Reading side-chain substitutions in a minibinder for a DUF3224 protein

The starting design is a 69-residue minibinder that lays a strand and a helix against a DUF3224 domain-containing protein from Hypocreales. No binding experiments stand behind this account; structures and outcomes alike are predictions.

Target sequence: MAAHPSVSTYTSSATVISWDEDRSATQTPRLTPATVKMSLPDIKGSMTSYYAMAYLPAQSADETPGNARFTFSSIVEADDLGGRAGSFIVQGTGSFDAGRHAVEGEFVVVPGSATAGLAEWVRKDRGGGGSGRFKCDEKNPSKVVYTFEFVQ

Starting binder: PGRIRLLLEELDPDDPEDRDPEHYRRGRYRLREWFDDPEDGWETRYLSEEEAATEVMRVLFRLLAAYAA

The predicted pose of the binder on its target:
């Protein structure tokens, strides 16, 4: 019991509040910046993300254009993550599948970025950390679910 | 297109611009889609709370797929 790491898992659906992408770049390959704000109601929180979108050329005439890979850094603010309030930064990568209209990705919590109640809970100097992922729901691709995992 | 913008706003009943009965009859949220392309302009849609929870993501994915080329 006390000898294994304690892992706490929390999920939230995500609602896009804003998306702002500058696609004026004309070079190939194309890399475009995007700023995204999301609501994360199940942790009573929000996420502001800064994305670098790398769009991939179609590999054949039959392939849907618009597949992308992306990296991001995001600020997460939560009023209720496991009963605690605070903020933290995540950094990660993901992909957009244009043919399936689906997204997925993964991230880590930047060590030392947590504030307030979350800072005391996930202390990096005690081996604490965080990570997570997001993907579309199998039954409703328009529903994206974030999963946060914290080790104490 | 040179820019893709989506903005979801909750209508404010105390704001005169948001009190338009036509807007309230259609929903409590406003989704604006904006393109930095004069021919496309921007579009406004009014959504219920239930629609706002999932529809914006669906619209975003459609736009990303449609304007990737």
């Amino acid at each position: 019991m006390a000898a294994h790491p304690s892992v706490s898992t929390y999920t939230s659906s995500a609602t896009v509040i804003s998306w702002d992408e500058d696609r004026s770049a004309t070079q190939t390959p194309r890399l475009t910046p995007a700023t995204v704000k999301m609501s994360l109601p199940d942790i009573k929180g929000s996420m502001t993300s800064y994305y670098a979108m790398a769009y991939l050329p179609a590999q054949s005439a039959d392939e849907t254009p618009g597949n992308a890979r992306f990296t991001f850094s995001s600020i997460v603010e939560a009023d209720d993550l496991g009963g605690r309030a605070g903020s933290f930064i995540v950094q990660g990568t993901g992909s957009f599948d244009a043919g399936r209209h689906a997204v997925e990705g993964e991230f880590v919590v930047v060590p030392g970025s947590a504030t307030a109640g979350l800072a005391e809970w996930v202390r990096k100097d005690r081996g604490g950390g965080g990570s997570g992922r997001f993907k579309c729901d199998e039954k409703n691709p328009s529903k994206v679910v974030y999963t946060f995992e914290f080790v104490q | 297109p040179g820019r893709i913008r989506l903005l979801l706003e909750e209508l404010d009943p105390d704001d005169p611009e948001d009190r338009d009965p036509e807007h309230y009859r259609r929903g409590r949220y406003r989704l604006r889609e904006w393109f930095d392309d004069p021919e496309d302009g921007w579009e406004t849609r009014y959504l219920s709370e239930e629609e706002a929870a999932t529809e914006v993501m669906r619209v975003l994915f459609r736009l990303l797929a449609a304007y990737a080329a």

The binder's first strand pairs with the target backbone at Ile17, Trp19 and Glu21, while its Arg3 and Arg5 form salt bridges with target Asp20. Its second helix covers a largely hydrophobic surface that includes target Val16, Trp19, Phe96 and Val144.

Binder Ala68, in the terminal loop, rests on target Gly66 and makes a backbone hydrogen bond to target Arg30. Is A68S likely to hurt the interaction? No, predicted binding stays about the same, and alanine remains. Serine meets target Tyr55 instead, and binder Ala65 leaves target Ala98. These small changes may balance out.

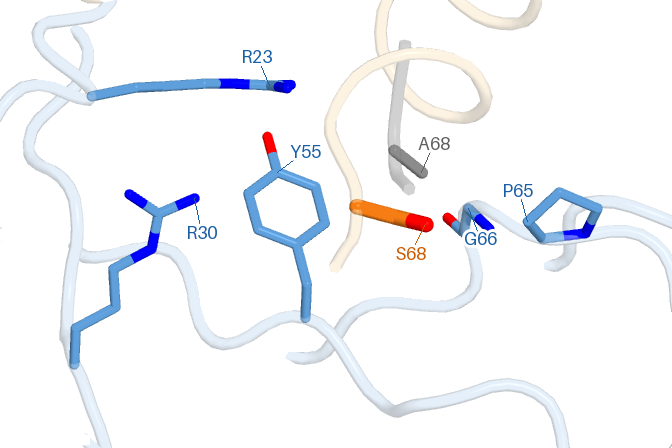
A68S near target Arg30, Tyr55 and Gly66, with the old side chain gray, the new one orange and target residues blue. These views use one predicted model apiece and draw its polar contacts as dashes; the text counts only contacts that most of the models share.

Met57, on the binder's second helix, touches target Val16, Ser142 and Val144. How does M57F alter recognition? Predicted recognition is essentially unchanged, so methionine stays. The ring keeps target Val16 and Val144 and trades Ser142 for Ala14 and Met38, suggesting room for more than one hydrophobic shape.

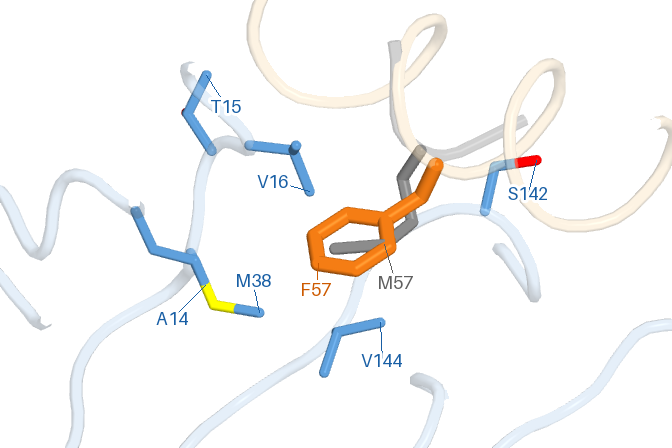
M57F among target Ala14, Val16, Met38, Ser142 and Val144.

Next along the helix, binder Arg58 only grazes target Ser142. Does R58W cost any binding? Yes, the mutant is predicted to bind less well and is dropped. Tryptophan reaches target His101, and binder Thr54 gains a backbone hydrogen bond to target Ser142. Those gains do not explain the decline; perhaps a flexible, charged residue suits this edge better.

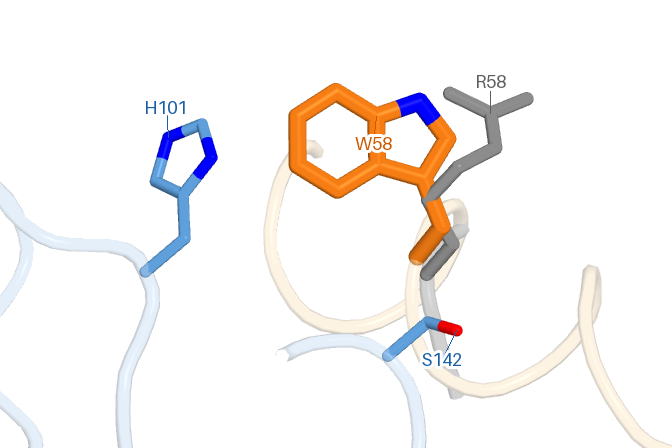
R58W beside target His101 and Ser142.

M57L puts a branched side chain where binder Met57 meets target Val16, Ser142 and Val144. How does it compare with the best design so far? It is predicted to roughly match it and is not adopted. Leucine keeps the same partners, apparently serving much as methionine does, though binder Ile4 loses target Trp19.

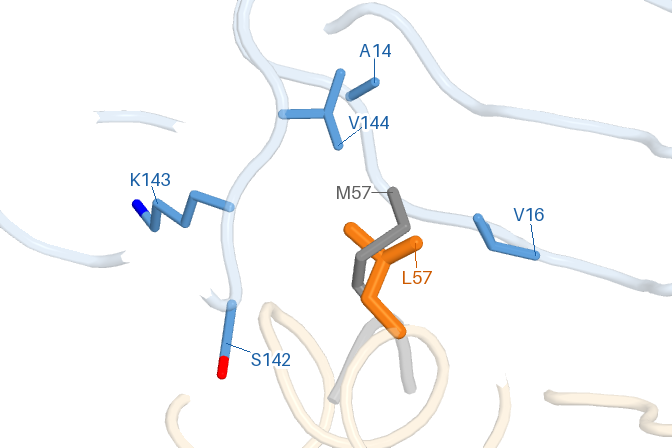
M57L with target Val16, Ser142 and Val144.

Late in the helix, binder Ala65 sits against target Phe96 and Ala98. Does A65F favour binding or disfavour it? The prediction disfavours it, and alanine stays. The ring retains only target Phe96. Binder Arg3 gains target Asp22, but binder Met57 loses target Val16 and Val144, and binder Ile4 loses target Trp19. A rigid ring here may shift how the whole binder sits.

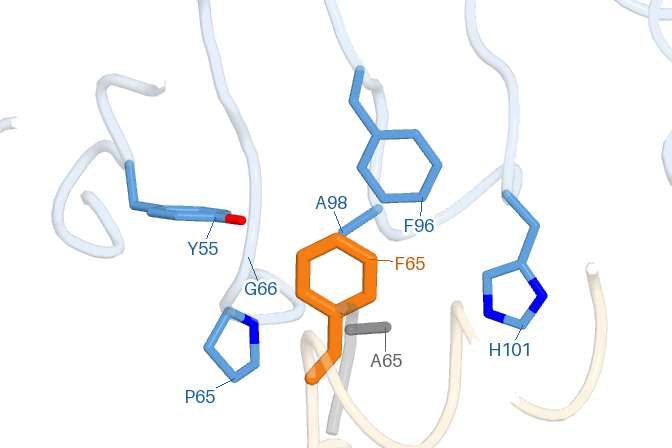
A65F near target Phe96, Ala98 and His101.

Binder Leu60, in the middle of the helix, leans on target Trp19. Would L60F hurt the interaction? Yes, modelled binding weakens, so leucine is retained. Phenylalanine still touches Trp19, but binder Ile4 no longer does, and binder Ala65 parts from target Phe96 and Ala98. The extra bulk probably disturbs the surrounding fit.

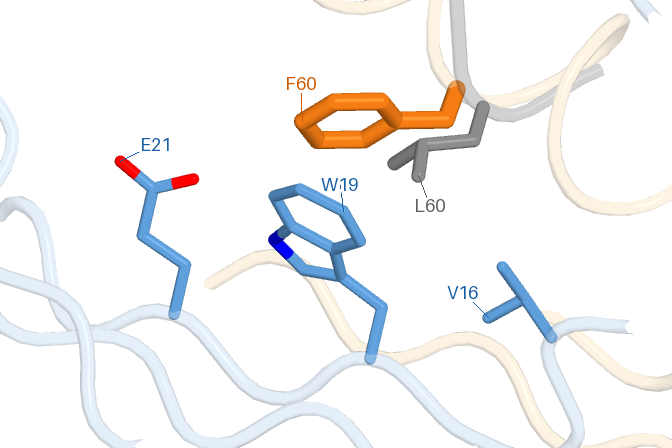
L60F with target Val16, Trp19 and Glu21.

One turn earlier, binder Val56 contacts target Val16. What does V56A do to recognition? Predicted recognition improves, and this mutant becomes the best design so far. Alanine only skims target Thr15 and Val16, while binder Leu60 now reaches Val16 and binder Met57 gives up target Ser142. The smaller residue may let the helix settle better, and alanine generally favours helices more than valine does.

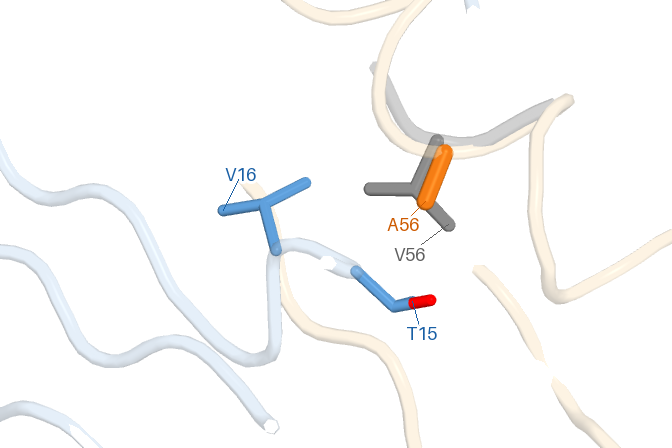
V56A beside target Thr15 and Val16.

With Ala56 in place, binder Met57 lies against target Thr15, Val16 and Val144. Is there a binding cost to M57Q? Yes, computed binding declines, and the substitution is set aside. Glutamine touches target Val16, Ser142 and Val144, while binder Leu60 loses its new contact with Val16. In this particular design, the polar amide may unsettle the neighbouring packing.

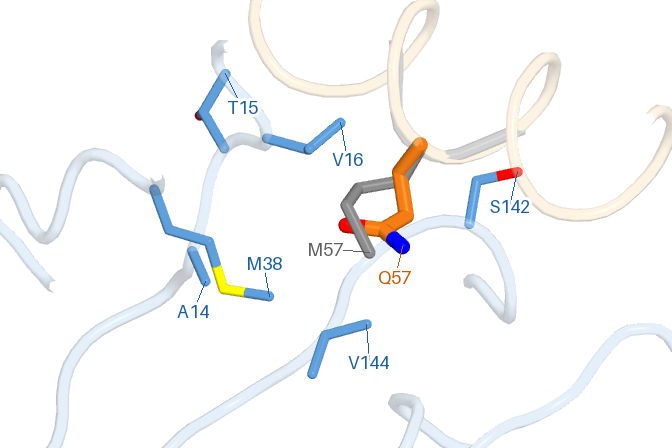
M57Q among target Thr15, Val16, Ser142 and Val144.

On the first strand, binder Leu8 meets target Ile17 through both side-chain packing and backbone hydrogen bonding. How does L8I measure up to the best design so far? It is predicted to underperform, so leucine stays. Both interactions persist, and binder Met57 regains target Ser142, so the contacts leave the result unexplained.

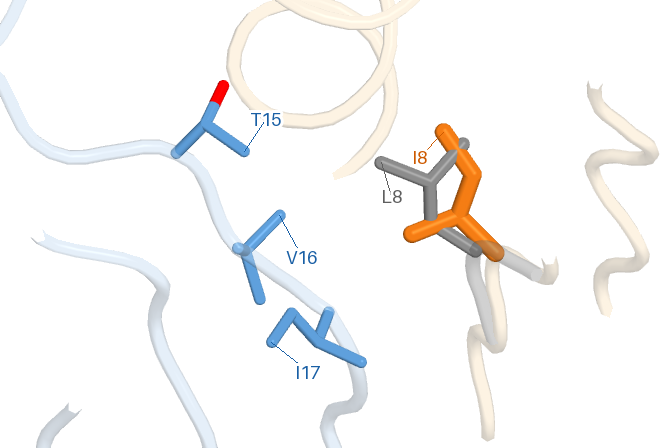
L8I alongside target Thr15, Val16 and Ile17.

Binder Ile4, on the same strand, touches target Trp19 and Arg23 and pairs with the backbone of target Glu21. Does I4M favour or disfavour binding? Neither, according to the prediction, and isoleucine remains. Methionine preserves these interactions, probably because its flexible chain adapts to the same space.

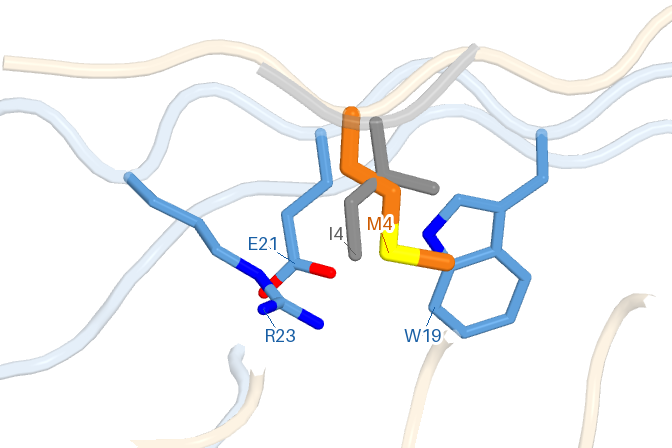
I4M with target Trp19, Glu21 and Arg23.

Early in the second helix, binder Ala52 just brushes target Thr15. Is A52N likely to harm the interaction? Yes, it is expected to weaken binding and is discarded. Asparagine finds no lasting partner on the target. Backbone hydrogen bonds from binder Gly2 to target Ser24 and binder Ala53 to target Thr15 disappear, and binder Met57 loses target Val144. Asparagine is a poorer helix former, which may account for such scattered effects.

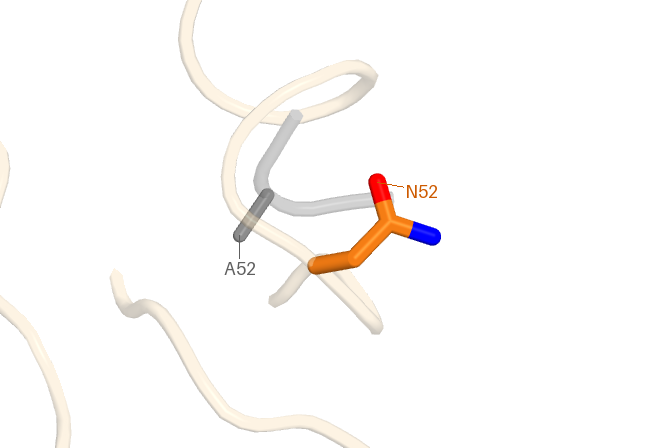
A52N, with the old binder laid onto the new pose and no target residue close enough to draw.

Glu33, on the binder's second strand, has no persistent contact with the target. How does E33F change recognition? Modelled recognition improves, and E33F joins V56A in the best design so far. Phenylalanine makes no steady target contact either. Elsewhere, binder Met57 regains target Ser142, binder Arg62 meets target His101, and binder Ala53 exchanges its hydrogen bond to target Thr15 for packing. The benefit appears indirect, perhaps acting through the binder's own fold.

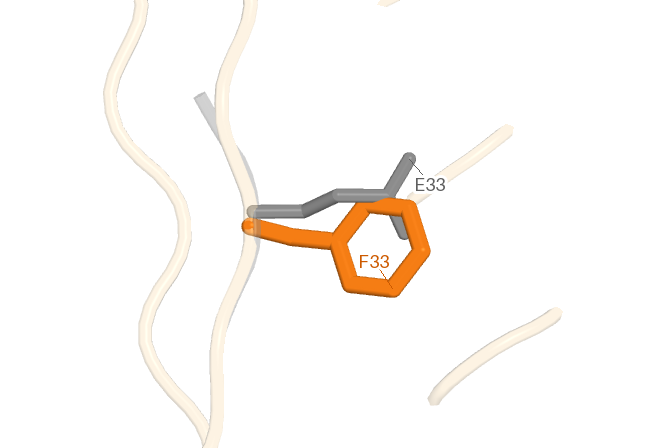
E33F, with no target residue near enough to show.

Binder Ile4 now rests on target Arg23 and still pairs with target Glu21. Does I4Y cost anything in binding? Yes, predicted binding falls, and isoleucine is kept. Tyrosine holds the backbone pairing and touches target Trp19, Glu21 and Arg23, but hydrogen bonds from binder Gly2 to target Ser24 and binder Leu64 to target Arg23 are lost. The ring may crowd a site that accommodates flexible methionine.

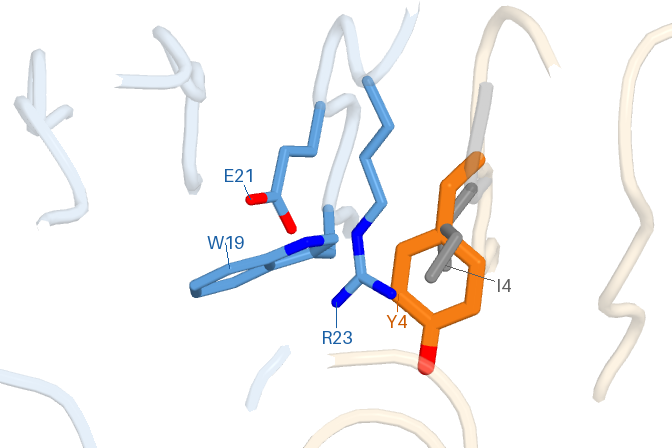
I4Y beside target Trp19, Glu21 and Arg23.

On the first strand, binder Arg3 forms salt bridges with target Asp20 and Asp22 and also lies against the latter. How does R3H fare against the best design so far? The two are predicted to be about level, so arginine stays. Histidine keeps only the packing with Asp22. The bridges seem dispensable, possibly because binder Arg5 still pairs with target Asp20.

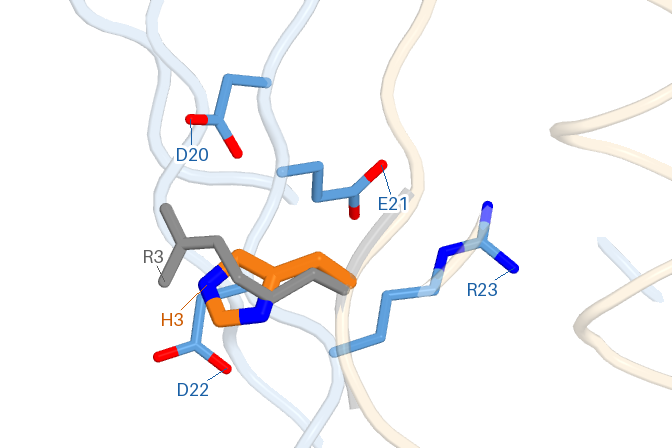
R3H near target Asp20 and Asp22.

In the design carrying Phe33, binder Met57 contacts target Thr15, Val16, Ser142 and Val144. Does M57Q favour or disfavour binding here? Neither, it seems: computed binding is similar, and methionine remains. Glutamine retains only Ser142, binder Leu6 loses target Val16, and binder Phe61 loses target Cys136 and Val144. These losses do not explain why a previously unfavourable substitution is now tolerated.

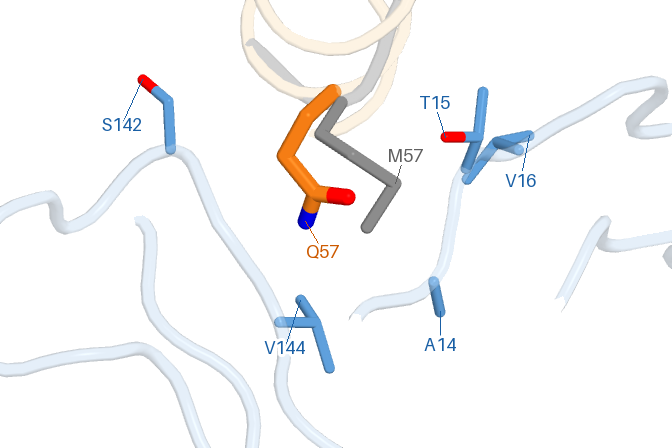
M57Q with target Thr15, Val16, Ser142 and Val144.

Pro21, in the binder's first helix, has no stable partner on the target. Should P21A be expected to hurt the interaction? No, the predicted interaction is much the same, and proline stays. Alanine likewise stays off the target, which may explain the tolerance, although binder Leu64 loses its backbone hydrogen bond to target Arg23.

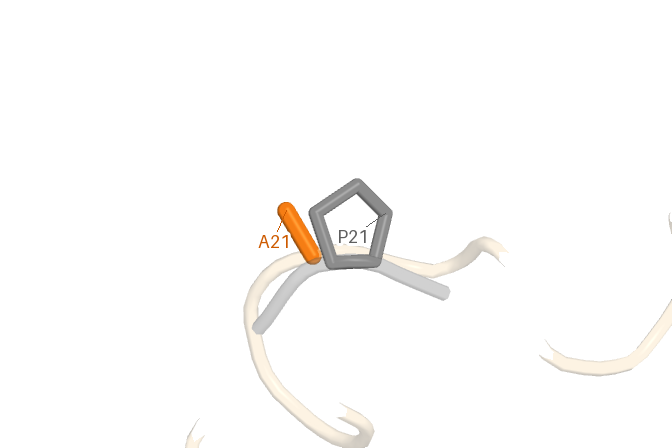
P21A, with no target residue within drawing distance.

Binder Ala65 still faces target Phe96 and Ala98. How does A65M affect recognition? Computed recognition hardly changes, so alanine is retained. Methionine keeps both partners and adds target His101, which binder Arg62 relinquishes. Binder Met57 also loses target Thr15, and binder Phe61 loses target Val144. A flexible chain apparently fits more easily than phenylalanine, without a net benefit.

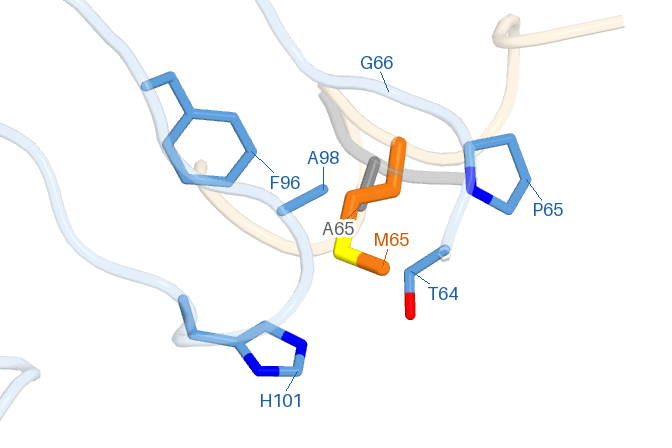
A65M among target Phe96, Ala98 and His101.

On the first strand, binder Leu7 makes only glancing contact with target Ile17 and Ser18. Does L7M sacrifice any binding? No, predicted binding holds, though the substitution is not carried forward. Methionine touches the same residues just as lightly, suggesting that this side chain contributes little to the interface.

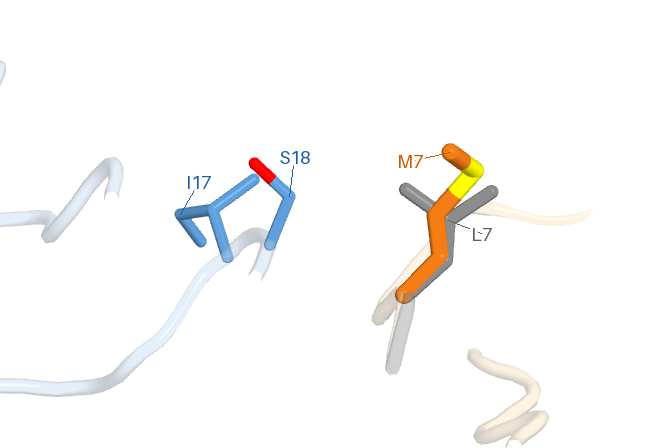
L7M beside target Ile17 and Ser18.

The binder's terminal Ala69 makes a backbone hydrogen bond to target Arg30. How does A69M compare with the best design so far? It is expected to bind about equally well, and alanine stays. Methionine merely brushes Arg30, so the hydrogen bond at this probably mobile chain end seems to matter little.

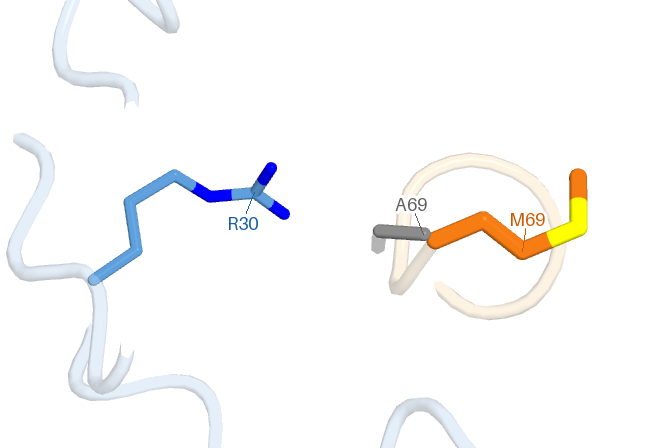
A69M next to target Arg30.

The best design overall carries V56A and E33F. It is predicted to be a far better binder than the starting design, and its interface is modelled with confidence.

Final binder: PGRIRLLLEELDPDDPEDRDPEHYRRGRYRLRFWFDDPEDGWETRYLSEEEAATEAMRVLFRLLAAYAA

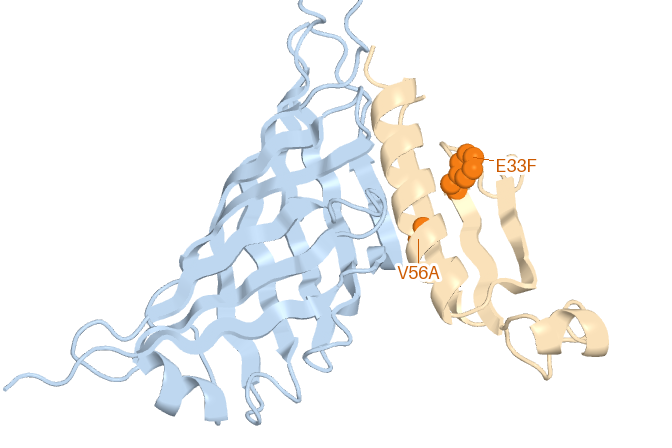
The final complex, with the target pale blue, the binder pale orange and the V56A and E33F side chains as orange spheres.

The predictions favour a binder that pairs a strand with the target's backbone and seats a hydrophobic helix beside it. On the strand, binder Ile4, Leu6 and Leu8 supply the pairing, and Arg5 complements target Asp20. Position 4 accepts isoleucine or methionine, position 8 does better with leucine than isoleucine, and position 3 can do without its salt bridges.

On the helix, binder Met57, Leu60, Phe61 and Leu64 cover the surface around target Val16, Trp19, Phe96 and Val144. The case for binder Arg5, Leu6, Phe61 and Leu64 rests on modelled contacts alone, since none is varied. The predictions favour alanine at binder positions 52 and 56, leucine at 60, and a small or flexible residue at 65. Position 57 takes several hydrophobic shapes, while glutamine gives mixed results. Away from the interface, phenylalanine is favoured over glutamate at 33.

The changes to avoid, by these predictions, are asparagine at binder position 52, isoleucine at 8, and the large aromatic residues tried at 4, 58, 60 and 65. This target appears to reward a well-seated strand and helix more than added bulk at the interface.